Antibody variants against the archaeal ribosomal protein uL29

The target is the archaeal large ribosomal subunit protein uL29.

Target sequence: MPILRMSQIREMSREDQERRLEEFRTELSKVKTMIKAGGSIENPGRVKALKKTIARVLTVMREEELAS

Starting antibody Fv, numbered sequentially along each chain: VH: QVQLVQSGAEVKKPGSSVKVSCKASGGTFSTSWIHWVRQAPGQGLEWMGGILVGNDDTDYNQRFKGRVTITADESTSTAYMELSSLRSEDTAVYYCARPIDDEYQPSIWAYWGQGTLVTVSS VL: DIVMTQTPLSLSVTPGQPASISCRSSQSLSSEKKITNVHWYLQKPGQSPQLLIYFGSKRFSGVPDRFSGSGSGTDFTLKISRVEAEDVGVYYCMQGKSDPITFGQGTKLEIK

A model of the two together, with the target as the first chain:
Amino acid sequence: MPILRMSQIREMSREDQERRLEEFRTELSKVKTMIKAGGSIENPGRVKALKKTIARVLTVMREEELAS
Amino acid sequence: QVQLVQSGAEVKKPGSSVKVSCKASGGTFSTSWIHWVRQAPGQGLEWMGGILVGNDDTDYNQRFKGRVTITADESTSTAYMELSSLRSEDTAVYYCARPIDDEYQPSIWAYWGQGTLVTVSS
Amino acid sequence: DIVMTQTPLSLSVTPGQPASISCRSSQSLSSEKKITNVHWYLQKPGQSPQLLIYFGSKRFSGVPDRFSGSGSGTDFTLKISRVEAEDVGVYYCMQGKSDPITFGQGTKLEIK
């Protein structure tokens, strides 16, 4: 399950969308670094949820670009 | 140039399942949304669900209450819609649709498959 | 669910005359960012739907300029300034703001 629904992202300002995107990308990068260093996957469902959520934010941002 | 080619017509008995394929060519498949829409004879359009291919991120119309499963296979650039526990009311033309060849674009469905007639009869 | 209500459900138009199709949503489809998440499709007889207008007023590539869309909030209109024989078919509005994605009932356009 993604962390955010499309409707929630659509209600955010572009500034909030960009902030949340960076937060999710940073968290995903940290998890990937832990896996590469040989750490156990503590929450594989979280990695999947982060990837889905990043893609949804990018989708809404692209939608707004095409609408303007 | 984006094209969507769907599998052929099917005749099914009530209670069975159907799996319709939608092969995409052209464009970037992995970052594309693929949507499924059906149209009963003489009726309007009904959204069933969609998938963001590379993440297997799916959205479903709750009207179908878990009878619909949407999947994608990146290696063959093919999306699938499976509808289970078929009823006569599920007789319809099933379409797949996708946005223009542009990443992460859910709202502008410029490309539609040719449609797949599924007939559910005893 | 956002209900999309089209009027009229059927039109019969003399070639060369204008046509107007209305679509009303049960909730506002305009965001605070003034994005109108309404799209218009034409389904010609025996064919798949084709996109005409997106985001309320933008014409898709290849769509003749006799087609125009307008509206905001809950009221949206598709206009054809001069109807031609090739315009026969069923017109649908669609909202993309909120799941589930929903369509209007369709408006059948015929030539008389």

All structures and binding outcomes here are computer predictions, not measurements.

Would heavy Gln105Thr, in CDR-H3, be a step backward for this binder? No, it is a predicted step forward, and this variant becomes the parent sequence. The starting antibody cannot be placed reliably on the target, whereas the variant can, with heavy Thr105 grazing target Thr59, Arg62 and Leu66. Such faint contacts do not explain the gain.

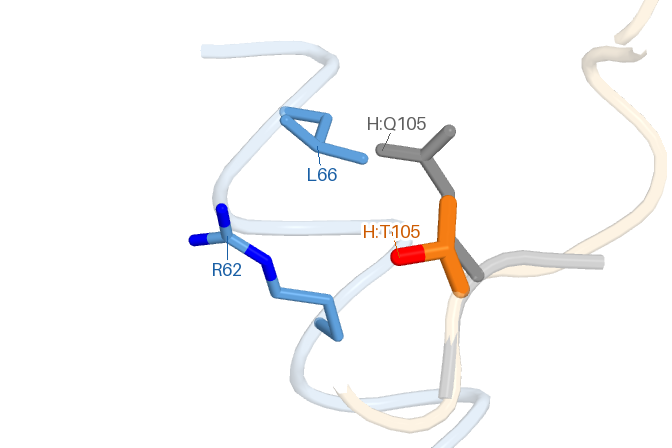
Heavy Gln105Thr, with the old side chain in gray, the new one in orange, and target Arg62 and Leu66 in blue. In every panel, a dashed line is a polar contact in that particular model; the text goes by what most predictions agree on, which may be fewer bonds.

True or false: light Lys33His in CDR-L1, with light Phe55Ala in CDR-L2, strengthens binding? False; predicted binding gets far weaker. In the parent sequence, light Lys33 forms a salt bridge with target Glu64 and a hydrogen bond to the Met12 backbone, while light Phe55 lies against target Glu63, Leu66 and Ala67. The variant has no dependable binding arrangement, and either edit could be responsible.

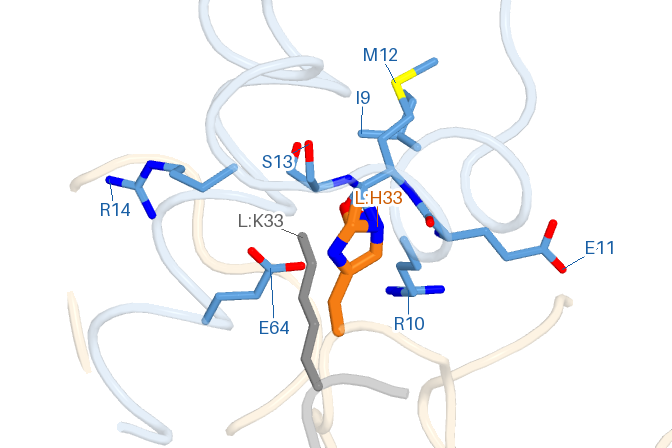
Light Lys33His, with target Ile9 through Arg14 and Glu64.

Will heavy Glu103Arg in CDR-H3, with light Tyr54Gly in the framework, let the binder engage the target more strongly? No, less strongly, according to the model. The arginine puts a positive charge against target Arg62, which the glutamate only brushed, and the glycine gives up a faint contact with target Leu66. Charge repulsion is a plausible cause, though the edits are not separated.

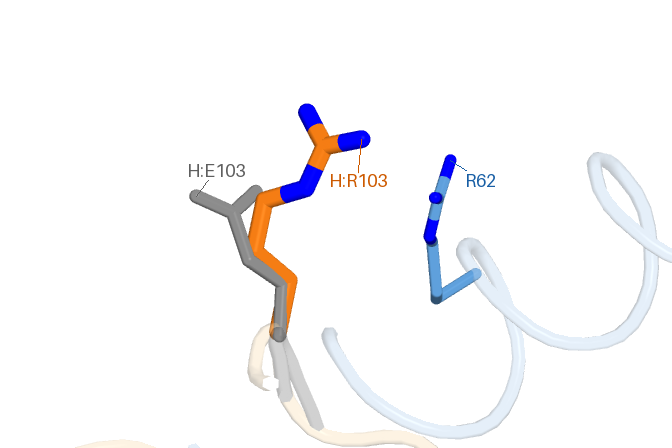
Heavy Glu103Arg, with target Arg62.

In which direction does heavy Asn55Phe, in CDR-H2, push binding? Upward in the prediction, so the edit joins the parent sequence. Asparagine touches target Lys51 and hydrogen-bonds to its backbone. Phenylalanine gives up that bond but spreads across target Lys51, Ile54 and Ala55, suggesting that this stretch of helix rewards nonpolar coverage. Heavy Trp33 and Ile100 also gain contacts with target Thr59 and Leu66, respectively, although heavy Tyr104 loses some of its own.

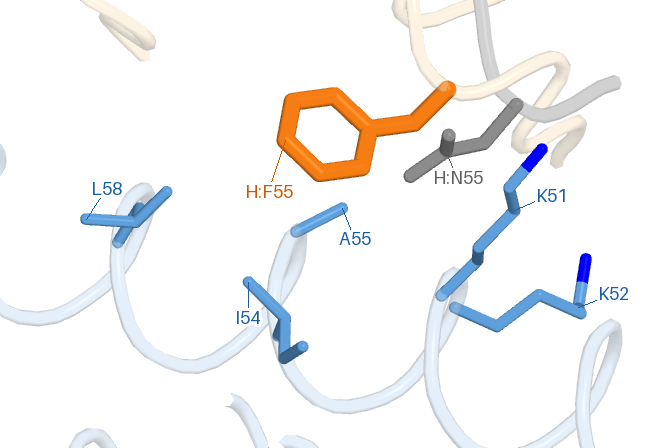
Heavy Asn55Phe, with target Lys51, Ile54, Ala55 and Leu58.

Is complex formation favoured or disfavoured by heavy Phe55Trp at the same position? Disfavoured, the model predicts. Tryptophan keeps the phenylalanine's partners and adds target Leu58, while heavy Trp33 stops resting against target Thr59. The contacts offer no clear explanation, though the larger ring may fit less comfortably.

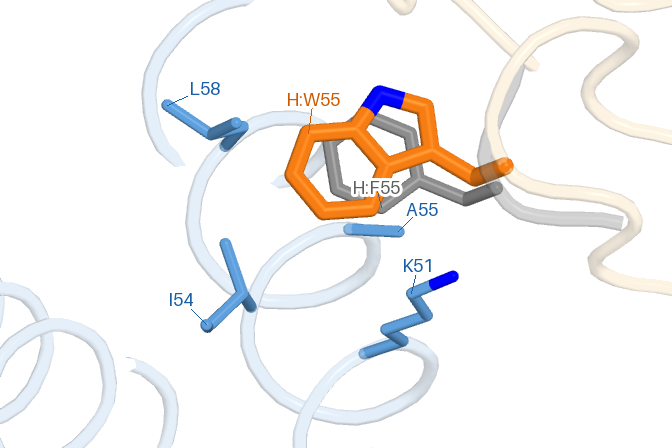
Heavy Phe55Trp, with target Lys51, Ile54, Ala55 and Leu58.

Is binding diminished in the variant with heavy Pro106Lys in CDR-H3 and light Asn37Tyr in CDR-L1? No; predicted binding is greatly enhanced, and both edits enter the parent sequence. Where proline rested against target Thr59 and Glu63, lysine hydrogen-bonds to Glu63 through its backbone, possibly using the amide hydrogen that proline lacks. The light edit trades a hydrogen bond with target Glu63 for packing and a hydrogen bond with Arg10. Heavy Asp59 also gains a salt bridge to target Lys52. Neither edit can be credited alone.

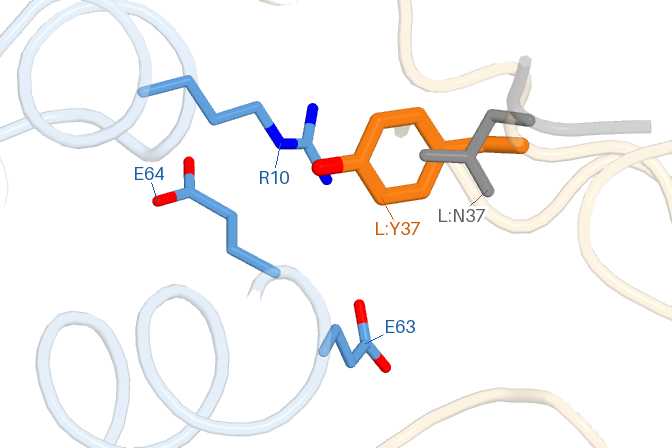
Light Asn37Tyr, with target Arg10, Glu63 and Glu64.

Would light Lys97Ala, in CDR-L3, be a step backward? No, the prediction is more like standing still, and the parent sequence keeps lysine. Both residues hydrogen-bond to target Arg10 through their backbone, which probably explains why the side chain matters little.

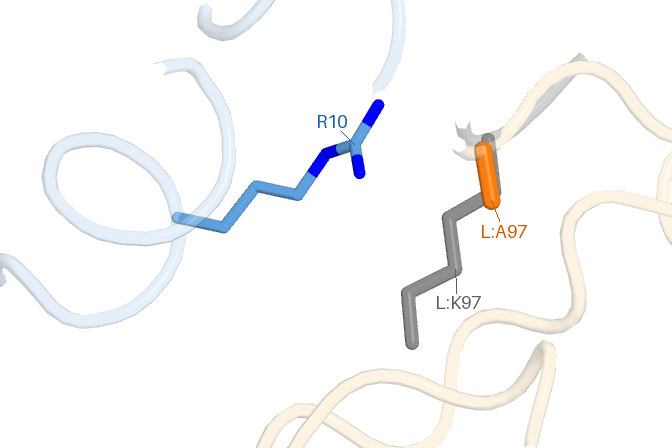
Light Lys97Ala, with target Arg10.

True or false: light Tyr54Trp in the framework, with light Lys58Arg in CDR-L2, strengthens binding? False; computed binding is essentially unchanged, and neither edit is kept. Tryptophan meets target Leu66 more fully, and arginine adds hydrogen bonds to the backbone of target Leu66 and Ala67. However, heavy Ser107 loses a hydrogen bond to target Glu63, which may offset those gains.

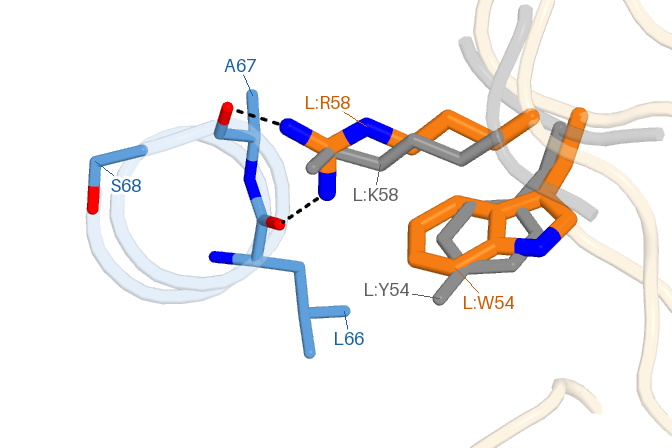
Light Tyr54Trp and Lys58Arg, with target Leu66, Ala67 and Ser68.

Will light Tyr37Glu, in CDR-L1, let the binder engage the target more strongly? No, it is expected to bind less strongly. Glutamate forms a salt bridge with target Arg10, but lacks the ring that lay against it and sits near the negative target Glu63. Heavy Thr105 and Ser107 also lose contacts with Glu63. Repulsion and lost packing seem to outweigh the new bridge.

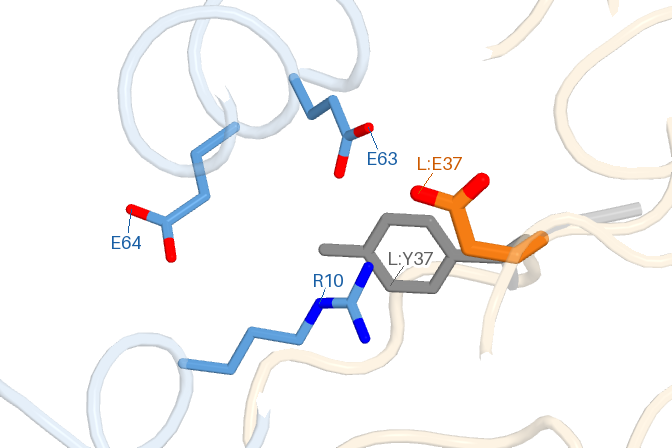
Light Tyr37Glu, with target Arg10, Glu63 and Glu64.

In which direction do heavy Glu103Trp and Lys106Thr, both in CDR-H3, push binding? Sharply downward, in the model. Tryptophan only skims target Arg62, where glutamate made fuller contact, and threonine touches target Thr59 but loses the backbone bond to Glu63. Heavy Phe55 also parts from target Ile54 and Leu58, suggesting that one or both edits disturb the fit beyond their own loop.

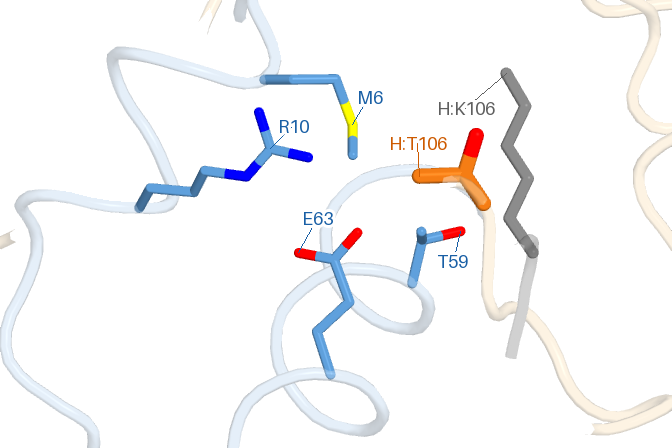
Heavy Lys106Thr, with target Met6, Arg10, Thr59 and Glu63.

Is complex formation favoured or disfavoured by light Gly96Trp, in CDR-L3? It is predicted to be disfavoured. Glycine hardly reaches target Arg10, whereas tryptophan bonds to it through the backbone and presses against target Met6 and Glu63. Yet heavy Phe55 loses target Ile54 and Leu58, and heavy Thr58 loses its backbone bond to target Lys52. The added bulk may shift the heavy chain.

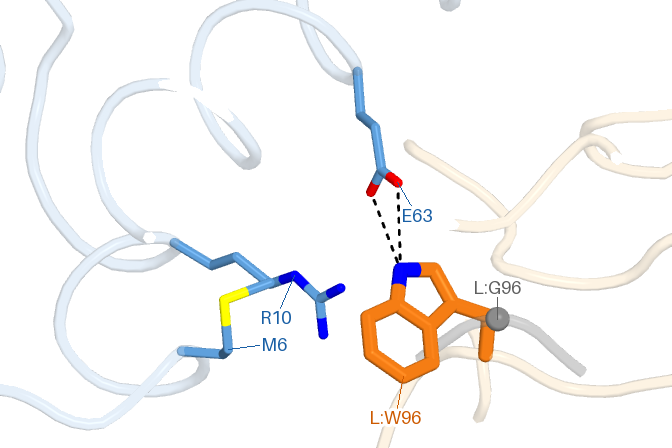
Light Gly96Trp, with target Met6, Arg10 and Glu63.

Is binding diminished in the CDR-L1 variant light Lys33Gln? Yes, modelled binding is diminished. Glutamine still touches target Glu64 and hydrogen-bonds to the Met12 backbone, but the salt bridge to Glu64 and the bond to the Arg10 backbone are gone. This points to a role for lysine's positive charge.

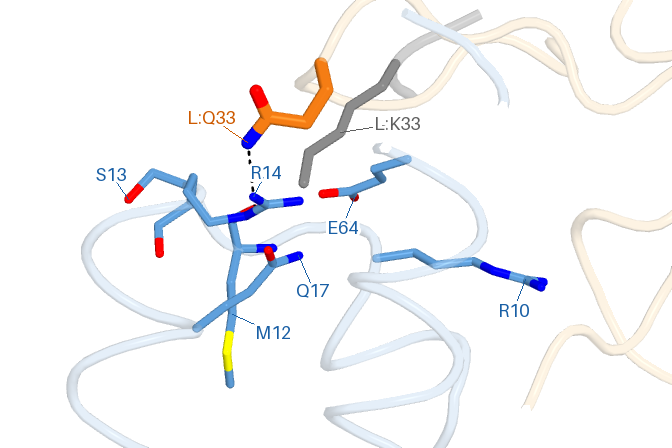
Light Lys33Gln, with target Arg10, Met12 and Glu64.

Would heavy Glu103Asp in CDR-H3, with light Lys33Glu in CDR-L1, be a step backward? Yes, predicted binding worsens. Heavy Asp103 gains a salt bridge with target Arg62, but light Glu33 loses the lysine's bonds and brings a negative charge near target Glu64. The charge reversal is the likelier culprit, although the aspartate is not tested alone.

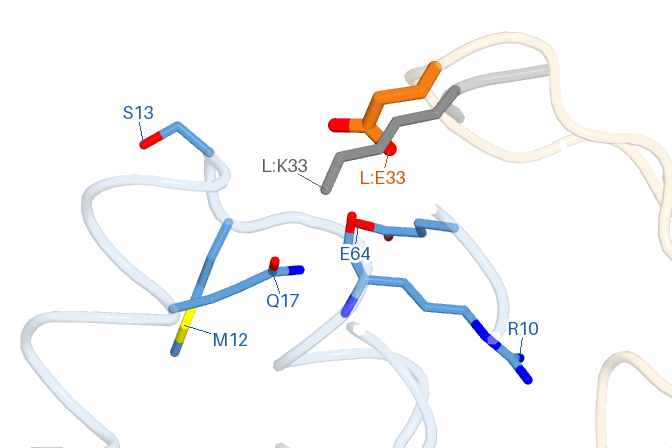
Light Lys33Glu, with target Arg10, Met12 and Glu64.

True or false: light Ile35Val, in CDR-L1, strengthens binding? False; predicted binding stays about level, and isoleucine remains. The shorter valine keeps contact with target Ala67 but no longer reaches Glu64, so that particular contact appears dispensable.

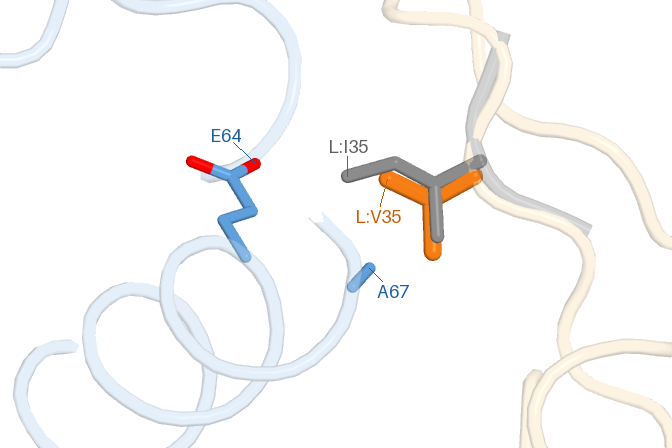
Light Ile35Val, with target Glu64 and Ala67.

Will light Lys33Tyr in CDR-L1, with light Gly96Trp in CDR-L3, let the binder engage the target more strongly? No, far less strongly, the model predicts. Tyrosine lies against target Met12 and bonds to the Ser13 backbone, but cannot replace the salt bridge to Glu64. Tryptophan contacts target Met6, Arg10 and Glu63. Since it causes a smaller decline alone, replacing the lysine probably adds to the damage.

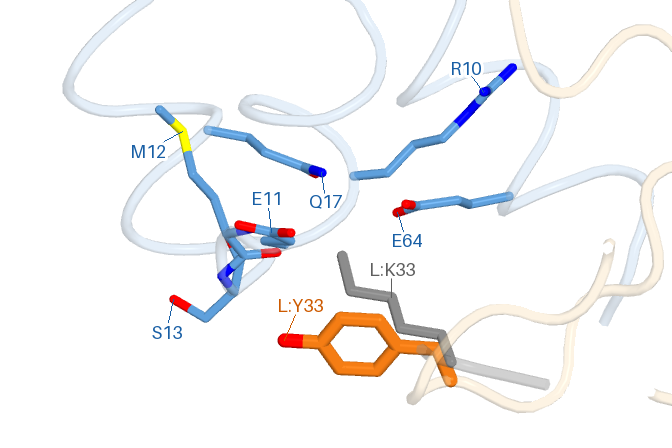
Light Lys33Tyr, with target Met12, Ser13 and Glu64.

In which direction do heavy Asp101Asn and Tyr104Arg, both in CDR-H3, push binding? Steeply downward, as computed. Neutral asparagine loses the salt bridge to target Arg62. Arginine still touches target Leu58, but lacks the tyrosine's backbone bond to Thr59, and heavy Phe55 and Thr58 lose contacts too. A more positive loop may suit the area around target Arg62 poorly, though each edit's share is unknown.

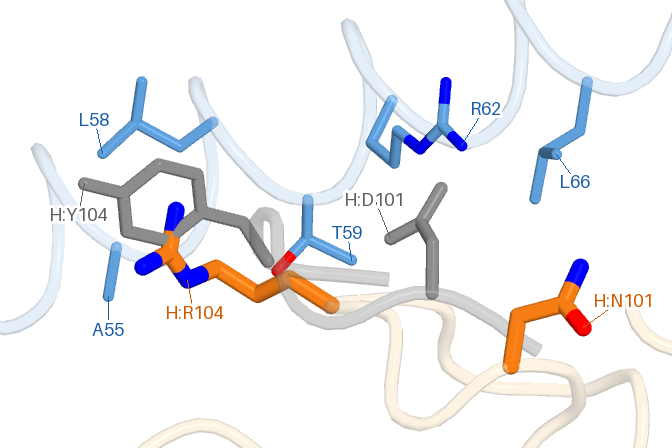
Heavy Asp101Asn and Tyr104Arg, with target Leu58, Thr59 and Arg62.

Is complex formation favoured or disfavoured by light Gly96Tyr, in CDR-L3? Disfavoured, in the prediction. Tyrosine makes only glancing contact with target Met6, Arg10, Thr59 and Glu63. Meanwhile heavy Asp59 loses its salt bridge to target Lys52, and heavy Asp101 and Thr105 lose packing. As with tryptophan, a large ring in place of glycine seems to unsettle the heavy chain.

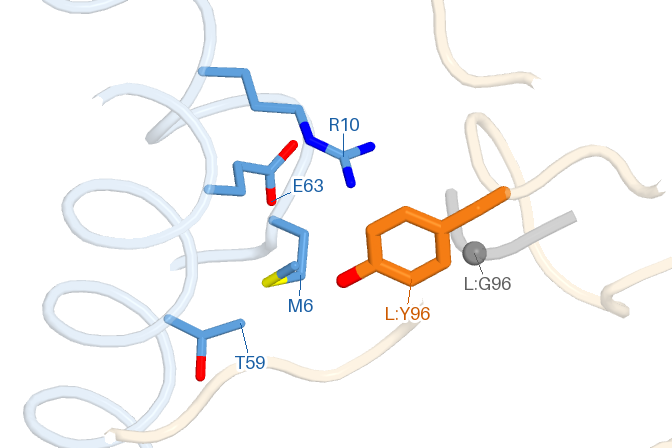
Light Gly96Tyr, with target Met6, Arg10, Thr59 and Glu63.

The best design overall carries heavy Asn55Phe, Gln105Thr and Pro106Lys, together with light Asn37Tyr. It is predicted to bind far better than the start, with moderate confidence in the modelled interface.

Final sequence: VH: QVQLVQSGAEVKKPGSSVKVSCKASGGTFSTSWIHWVRQAPGQGLEWMGGILVGFDDTDYNQRFKGRVTITADESTSTAYMELSSLRSEDTAVYYCARPIDDEYTKSIWAYWGQGTLVTVSS VL: DIVMTQTPLSLSVTPGQPASISCRSSQSLSSEKKITYVHWYLQKPGQSPQLLIYFGSKRFSGVPDRFSGSGSGTDFTLKISRVEAEDVGVYYCMQGKSDPITFGQGTKLEIK

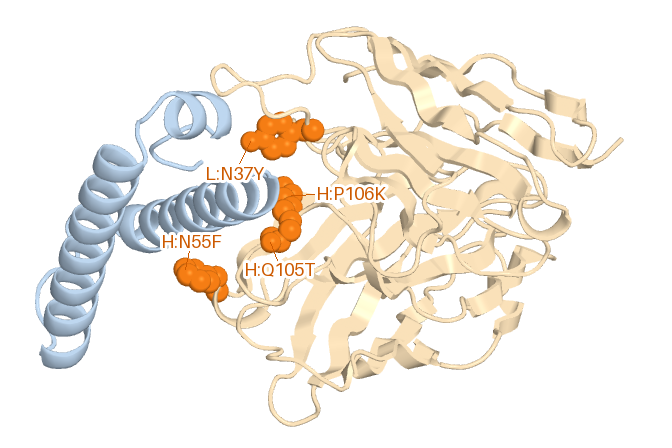
The final complex, with the target in pale blue, the binder in pale orange, and side chains that differ from the start as orange spheres.

On the heavy chain, the predictions favour phenylalanine at 55, over asparagine or tryptophan, to cover target Lys51, Ile54, Ala55 and Leu58. Acidic side chains meet the target's basic ones: heavy Asp57 and Asp59 pair with target Lys52 and Arg56, and heavy Asp101 with target Arg62. The favoured CDR-H3 has threonine at 105 and a backbone that hydrogen-bonds to target Thr59 and Glu63, through heavy Tyr104, Lys106 and Ser107.

On the light chain, the predictions favour a positive lysine at 33 for target Glu64, tyrosine at 37 for target Arg10, and glycine at 96, with light Phe55 retained against target Glu63, Leu66 and Ala67. Light 35 tolerates valine, and light 97 alanine. The predictions argue against large rings at light 96, like charges near target Arg62, Glu63 or Glu64, and local gains that cost contacts elsewhere in the interface.